User: The target is an acyl carrier protein from Streptomyces.

Target sequence: MSEAYDVVAEILTGKFQVPAEQVTPEATLGALELDSLALVEFDLTLQERIGVRFGSDAVTAGTTLAEAADGINTKLAAVDAATSAP

Starting nanobody, numbered sequentially: QVQLQESGGGLVQAGGSLRLSCAASGTILRFNPVGWYRQAPGKQREWVAGISRSGGTNYADFVKGRFTISRDNAKNTVFLQMNSLKPEDTAVYYCNRIGIDEDVTPGPWGKGTQVTVSS

The two are predicted to dock like this:
Amino acid sequence: MSEAYDVVAEILTGKFQVPAEQVTPEATLGALELDSLALVEFDLTLQERIGVRFGSDAVTAGTTLAEAADGINTKLAAVDAATSAP
Amino acid sequence: QVQLQESGGGLVQAGGSLRLSCAASGTILRFNPVGWYRQAPGKQREWVAGISRSGGTNYADFVKGRFTISRDNAKNTVFLQMNSLKPEDTAVYYCNRIGIDEDVTPGPWGKGTQVTVSS
Repeated sequence: MSEAYDVVAEILTGKFQVPAEQVTPEATLGALELDSLALVEFDLTLQERIGVRFGSDAVTAGTTLAEAADGINTKLAAVDAATSAP
Repeated sequence: QVQLQESGGGLVQAGGSLRLSCAASGTILRFNPVGWYRQAPGKQREWVAGISRSGGTNYADFVKGRFTISRDNAKNTVFLQMNSLKPEDTAVYYCNRIGIDEDVTPGPWGKGTQVTVSS
């Protein structure tokens, strides 16, 4: 699993108190019972911890944890590309 | 909460050296490119140097060859070695995550560390 997935899992099990056995790549945020307020809080926590938020690709109840991790990795790769240019 | 702690500044004569440190808590710096920035009185904050997630470095033209950015991910810390300092390098120096848009953003700014280069 990616480092991004590990951060997602850590936030969910820690701050959101999601039982670790429910945290799987195929689980959706809705299945883990994160409502709209919790999704905003999740996004803000992600921004604090690693500087990435979902922004225009808003997280929804149907988003799987694997999809969230993939989205984070895509954004981090874009930042690396930008840093390589003057 | 996210906190960035810049240190290592001071008063130095032209031609001298300083090593700045940027220690972070509440954020994991290894996930982001990190930049050093500086701001002189009455001027806008400007980018000085950056280090990518993979360790690649990039420098503003005005500091190439004199400054070296590095990181120690185990200590969650980024450094700026400044050599051959000039009076025009006088500024408050800040570190932060490098942002590119609304989705990948810098963290809050720290207090910075004052660098003063006398002629």

Advisor: All structures and binding outcomes here are predictions, with no experiments behind them.

User: What does T105N do in the binder's CDR3?

Advisor: The design ranks worse than the start. Binder T105 hydrogen-bonds to target Q47 and pairs its backbone with target G51. With asparagine, the complex cannot be modelled reliably, so the new contacts are unknown. Threonine's branched side chain may help hold the backbone in shape for that pairing.

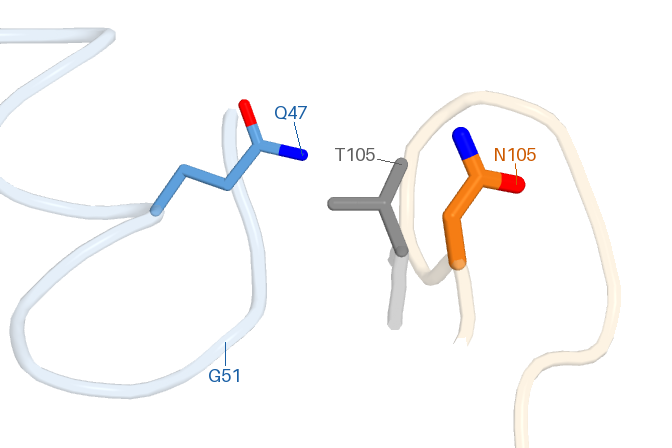
T105N beside target Q47 and G51, with the old side chain gray, the new one orange and target residues blue. Only one of the repeated predictions is pictured each time, with dashes for its possible hydrogen bonds; some don't hold up in repeat predictions, and the text doesn't count them.

User: What about I100P, also in CDR3?

Advisor: Predicted affinity falls. Binder I100 rests against target A78 and V79, while the proline design finds no dependable placement. Proline shortens the hydrophobic side chain and restricts the backbone, and either effect could matter.

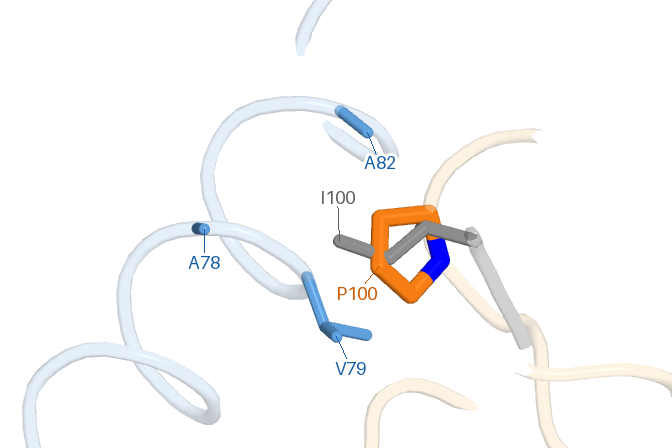
I100P with target A78, V79 and A82.

User: And P33V in CDR1?

Advisor: This edit is computed to be unfavorable. Binder P33 lies against target V79. Valine is also nonpolar, yet the binding arrangement becomes uncertain, which suggests that hydrophobicity alone is not enough here.

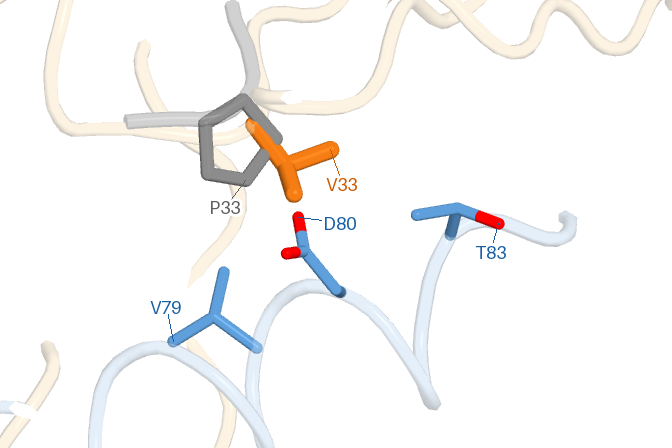
P33V near target V79, D80 and T83.

User: How does F31Y in CDR1 fare with R97G and V104I in CDR3?

Advisor: The design is predicted to bind worse. Binder F31 nestles among target E3, V7, I50 and L76. Binder R97 hydrogen-bonds to the backbone of target Q47 and E48, and binder V104 touches target V79. The edits add a hydroxyl to a largely nonpolar patch, remove a hydrogen-bond donor and enlarge a packing residue. Without a trustworthy new structure or separate tests, no single edit can be blamed.

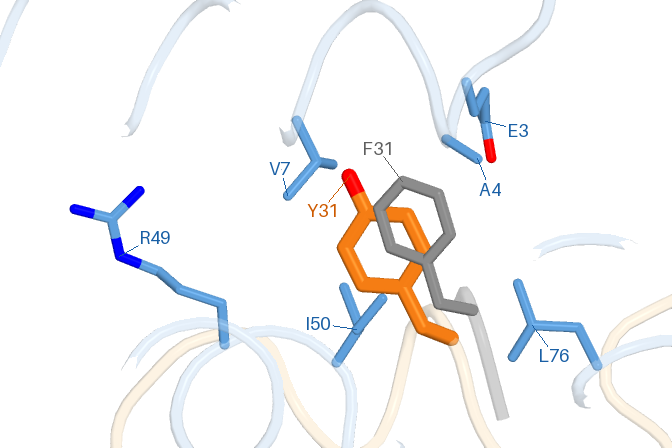
F31Y among target E3, V7, I50 and L76.

User: What happens with T27K and R30N in CDR1, plus T105E?

Advisor: Predicted affinity falls, and the binder's placement is unresolved. Originally, binder T27 hydrogen-bonds to the backbone of target R49, binder R30 forms a salt bridge with target E3, and binder T105 engages target Q47 and G51. Neutral asparagine cannot keep that salt bridge, though losing either threonine could matter as much.

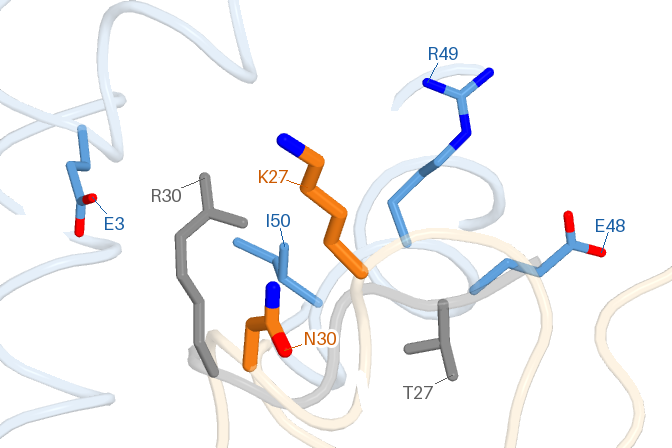
T27K and R30N laid onto the earlier design's pose, near target E3, E48, R49 and I50.

User: Suppose each loop gets an edit: N32F in CDR1, R53A in CDR2 and E102T in CDR3.

Advisor: That ranks worse, with no reliable model of the complex. Binder N32 hydrogen-bonds to the backbone of target I50, and binder R53 leans on target L76 while forming a salt bridge with target D80. Phenylalanine and alanine side chains cannot supply those polar links, which may explain the loss. Binder E102 only grazes the target's own R53.

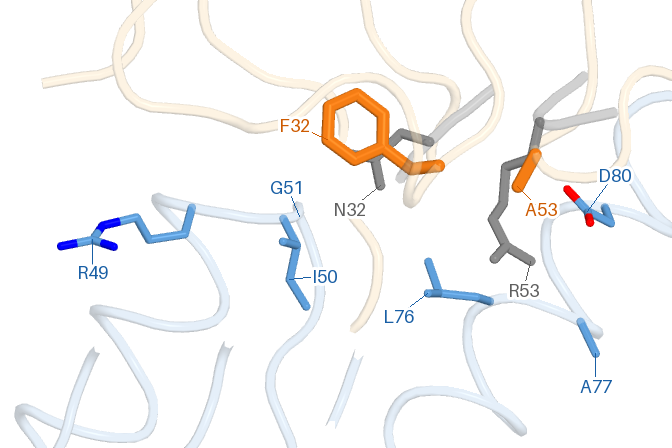
Binder R53A and N32F with target I50, G51, L76 and D80.

User: And R30K, R97L and E102D together?

Advisor: The combination is computed to be unfavorable, and no clear binding mode emerges. R30K keeps the charge that pairs with target E3, and E102D keeps the one near target R53, but both shorten the reach. R97L removes the group that bonds to the backbone of target Q47 and E48. Both designs lacking binder R97 rank worse, hinting at its importance without isolating it.

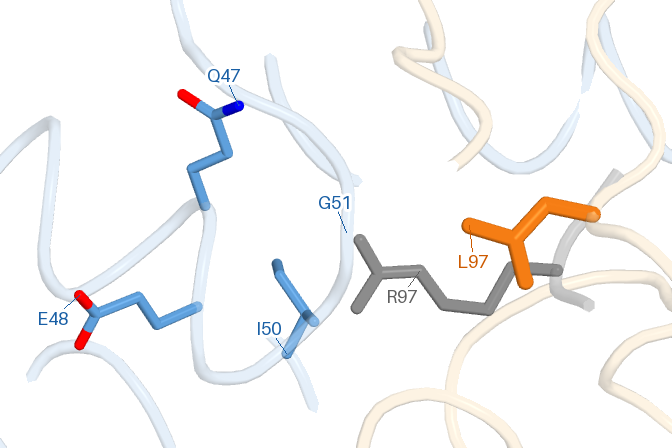
R97L beside target Q47, E48, I50 and G51.

User: What do I98S and D103W do in CDR3?

Advisor: The design is predicted to bind worse, so the start remains the running best. Binder I98 lightly brushes target T83. Binder D103 pairs its backbone with target R53 and forms a salt bridge with target K75. Tryptophan gives up that charge and serine gives up nonpolar bulk, but the new model is too uncertain to show what replaces them.

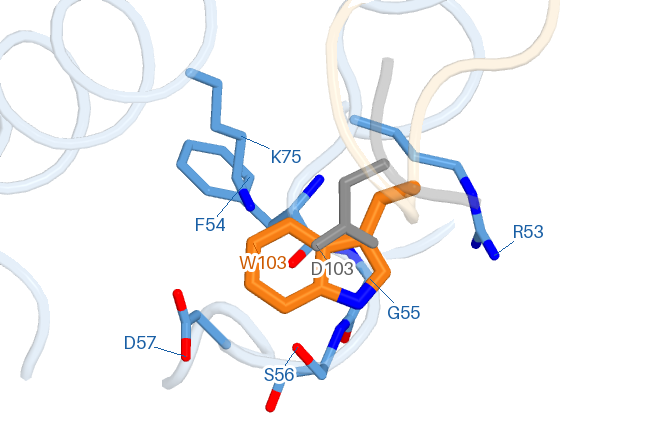
D103W laid onto the earlier design's pose, near target R53, F54, G55 and K75.

User: What if D103W comes with N58K in CDR2?

Advisor: Predicted affinity rises, and both edits enter the running best. Binder W103 keeps the backbone bond to target R53 and trades the salt bridge for broad contact with target R53, F54, G55 and K75. Binder K58 settles against target T83, which N58 only skims, and the retained binder I98 now meets target S84. Tryptophan can evidently fit here. The difference from the previous design could come from adding K58, keeping I98, or both.

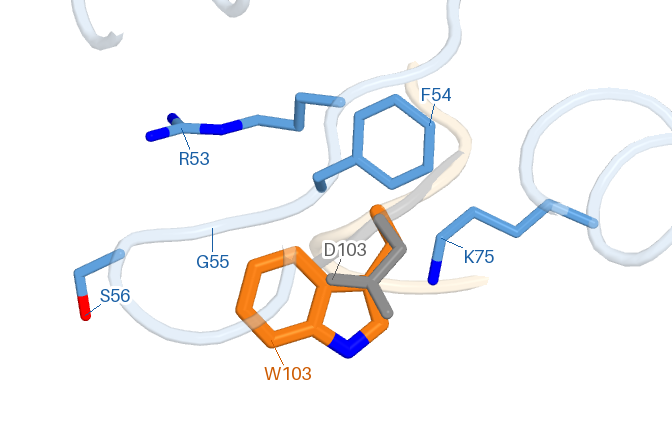
D103W with target R53, F54, G55, S56 and K75.

User: How does S52Y in CDR2 compare with that?

Advisor: It ranks worse. Binder S52 makes only faint contact with target D80, A82 and T83, and the tyrosine design has no convincing placement. A rigid aromatic ring may be hard to accommodate there.

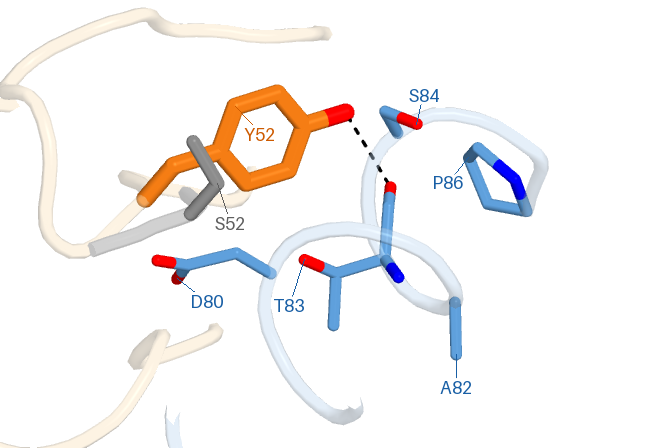
S52Y near target D80, A82, T83, S84 and P86.

User: What about I28D and P33R in CDR1, with S52R?

Advisor: This design is predicted to bind far better and becomes the running best. Binder D28 keeps its backbone bond to target R49 and adds a salt bridge to it, giving up isoleucine's contact with target I50. Where binder P33 rests on target V79 and A82, R33 hydrogen-bonds to the backbone of target V79, D80, A82, A85 and P86. Binder R52 bonds to the backbone of target D80.

The pose also shifts. Binder N32 gains a bond to the backbone of target G51, binder S54 bonds to target D80, and binder K58 meets target P86. In the binder's framework, Q1 loses its bond to target E48, and W47 leaves target S84 and A85.

Long, flexible arginines plausibly suit the exposed carbonyls where the target's last helix gives way to its tail, offering donors that valine at 33 and tyrosine at 52 cannot match. Still, the gain belongs to the edits as a group.

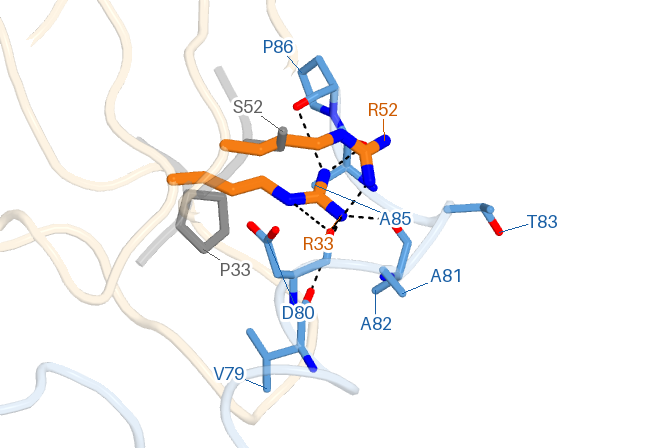
P33R and S52R with target V79, D80, A82, A85 and P86.

User: What does S54Q do in CDR2?

Advisor: It is computed to be favorable and is carried forward. Binder S54 hydrogen-bonds to target D80 through both backbone and side chain, whereas Q54 hardly reaches it. Its neighbors rearrange, however. Binder R53 gains a salt bridge with target D80 in place of a backbone bond and packing. Binder R52 moves its bond from the backbone of target D80 to that of P86, which binder R33 now also lies against. The benefit therefore seems indirect.

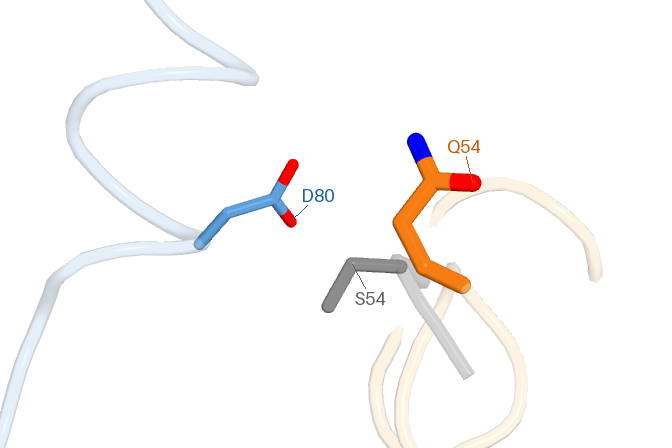
S54Q beside target D80.

User: And I100V in CDR3?

Advisor: Predicted affinity falls sharply. In the running best, binder I100 only skims target V79, A82, S84 and A85. After the edit, binder V100 and V104 both sit against target V79, while binder R33 loses its bond and packing with target P86. A weakened hold on the tail may contribute, but the contacts do not fully explain so large a drop.

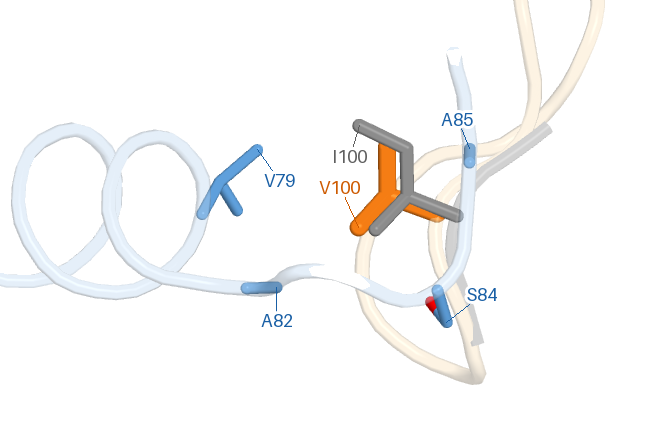
I100V with target V79, A82, S84 and A85.

User: How do G26K in CDR1, R53K in CDR2 and W103E in CDR3 fare together?

Advisor: The design ranks far worse. Binder K26, like the glycine, stays at the fringe of target E48 and R49. Binder K53 touches target D80 and bonds to it through the backbone, but lacks arginine's salt bridge and its contact with target L76. Binder E103 gains a salt bridge with target K75 and loses the backbone pairing with target R53.

Elsewhere, binder T27 loses its bond to target R49, and binder R33 and R52 lose contacts with target P86. New bonds from binder R52 and R97 to the target backbone apparently do not compensate. The individual edits' shares are unknown.

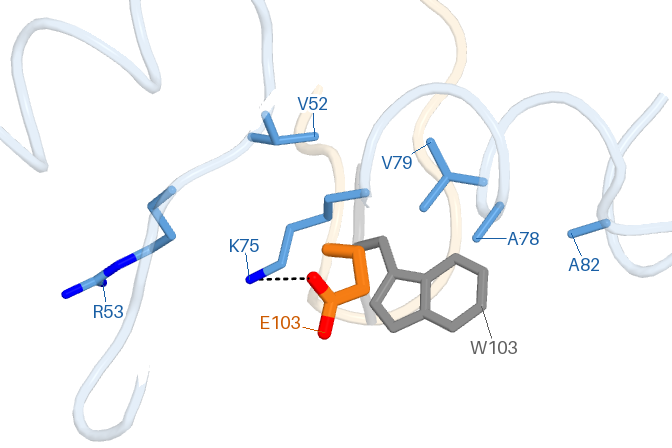
W103E among target V52, R53, K75 and V79.

User: What about T27P in CDR1 with D101G in CDR3?

Advisor: The pair is computed to be strongly unfavorable. Binder T27 hydrogen-bonds to the backbone of target E48 and R49, which proline, lacking a donor, merely brushes. Binder D101 bonds to target S84, while glycine has no lasting contact. Binder R52 also swaps target P86 for D80 and A82, and contact with target V79 passes from binder W103 to R33. Lost polar links in either loop could drive the result.

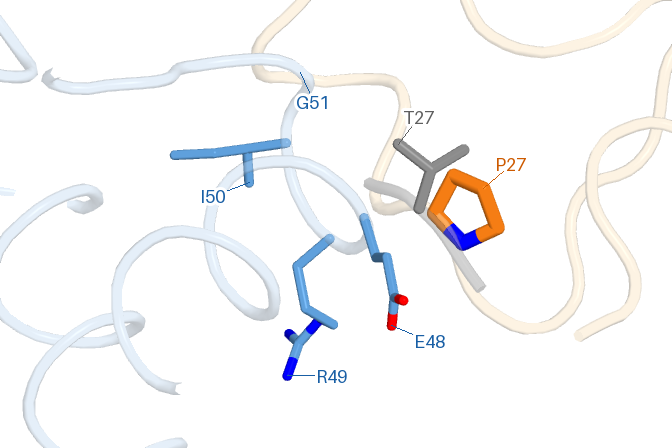
T27P beside target E48, R49, I50 and G51.

User: What does F31W do in CDR1?

Advisor: The design is predicted to bind worse. Binder W31 contacts target E3, V7, I50 and L76, just as phenylalanine does. Binder V104 gains contact with target V79, but binder D28 loses its salt bridge with target R49. The larger ring may nudge CDR1 out of its preferred position.

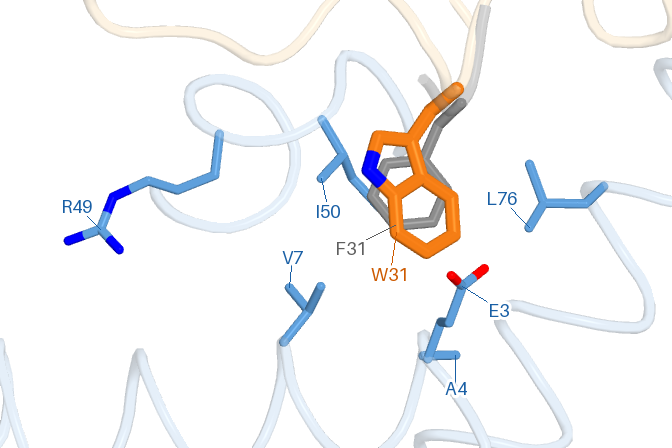
F31W among target E3, V7, R49, I50 and L76.

User: And W103L in CDR3?

Advisor: Predicted affinity is essentially unchanged, and the running best keeps W103. Leucine preserves the backbone pairing with target R53 and the contacts with target K75 and V79, adding target V52 and A78. Binder I100 and R33 gain some packing, while R33 loses its bond to target D80. An aromatic ring appears unnecessary here if a nonpolar side chain and the backbone pairing remain.

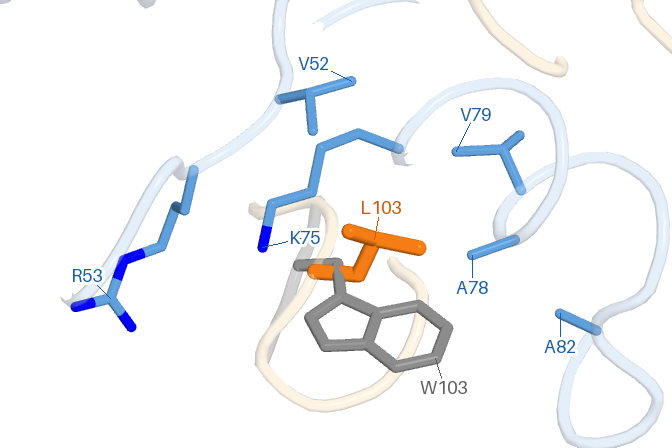
W103L with target V52, R53, K75, A78 and V79.

User: Which design is best overall, and what does this target want from a binder?

Advisor: The best carries I28D, P33R, S52R, S54Q, N58K and D103W. It ranks far better than the start, and its interface is predicted with confidence.

Final sequence: QVQLQESGGGLVQAGGSLRLSCAASGTDLRFNRVGWYRQAPGKQREWVAGIRRQGGTKYADFVKGRFTISRDNAKNTVFLQMNSLKPEDTAVYYCNRIGIDEWVTPGPWGKGTQVTVSS

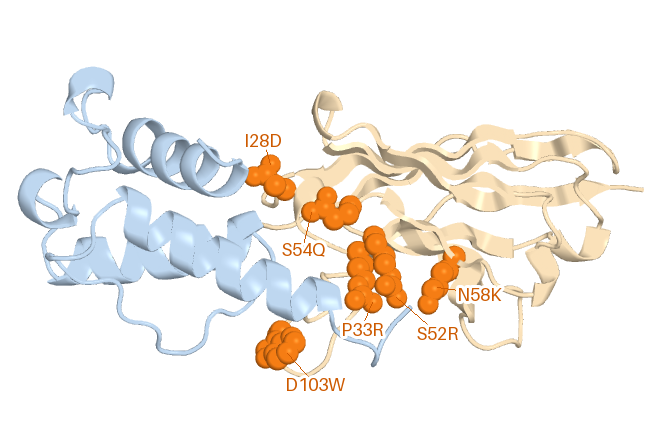
The whole final complex, with the target pale blue, the binder pale orange and side chains that differ from the start as orange spheres.

The predictions favor a binder that hydrogen-bonds extensively to the target's backbone. At the target's last helix and tail, that means arginines at binder 33 and 52, although their gain is seen only together with D28. Binder R53 pairs with target D80, apparently helped by glutamine at binder 54. Binder W47 and K58 lie against target P86, and binder D101 bonds to target S84.

Along target E48 to G51, the predictions favor small polar side chains at binder 27 and 32, with binder R97 alongside. Binder D28 pairs with target R49, despite sitting near the like charge of target E10. Nonpolar contact comes from phenylalanine at binder 31, against target V7, I50 and L76, and from tryptophan or leucine at binder 103, whose backbone pairs with target R53.

The predictions disfavor a larger ring at binder 31, valine at 33, tyrosine at 52, asparagine at 105, and proline or valine in place of I100, however light its contacts look. They also disfavor the combinations that replace binder T27, R53 or R97, though none of those edits is assessed alone.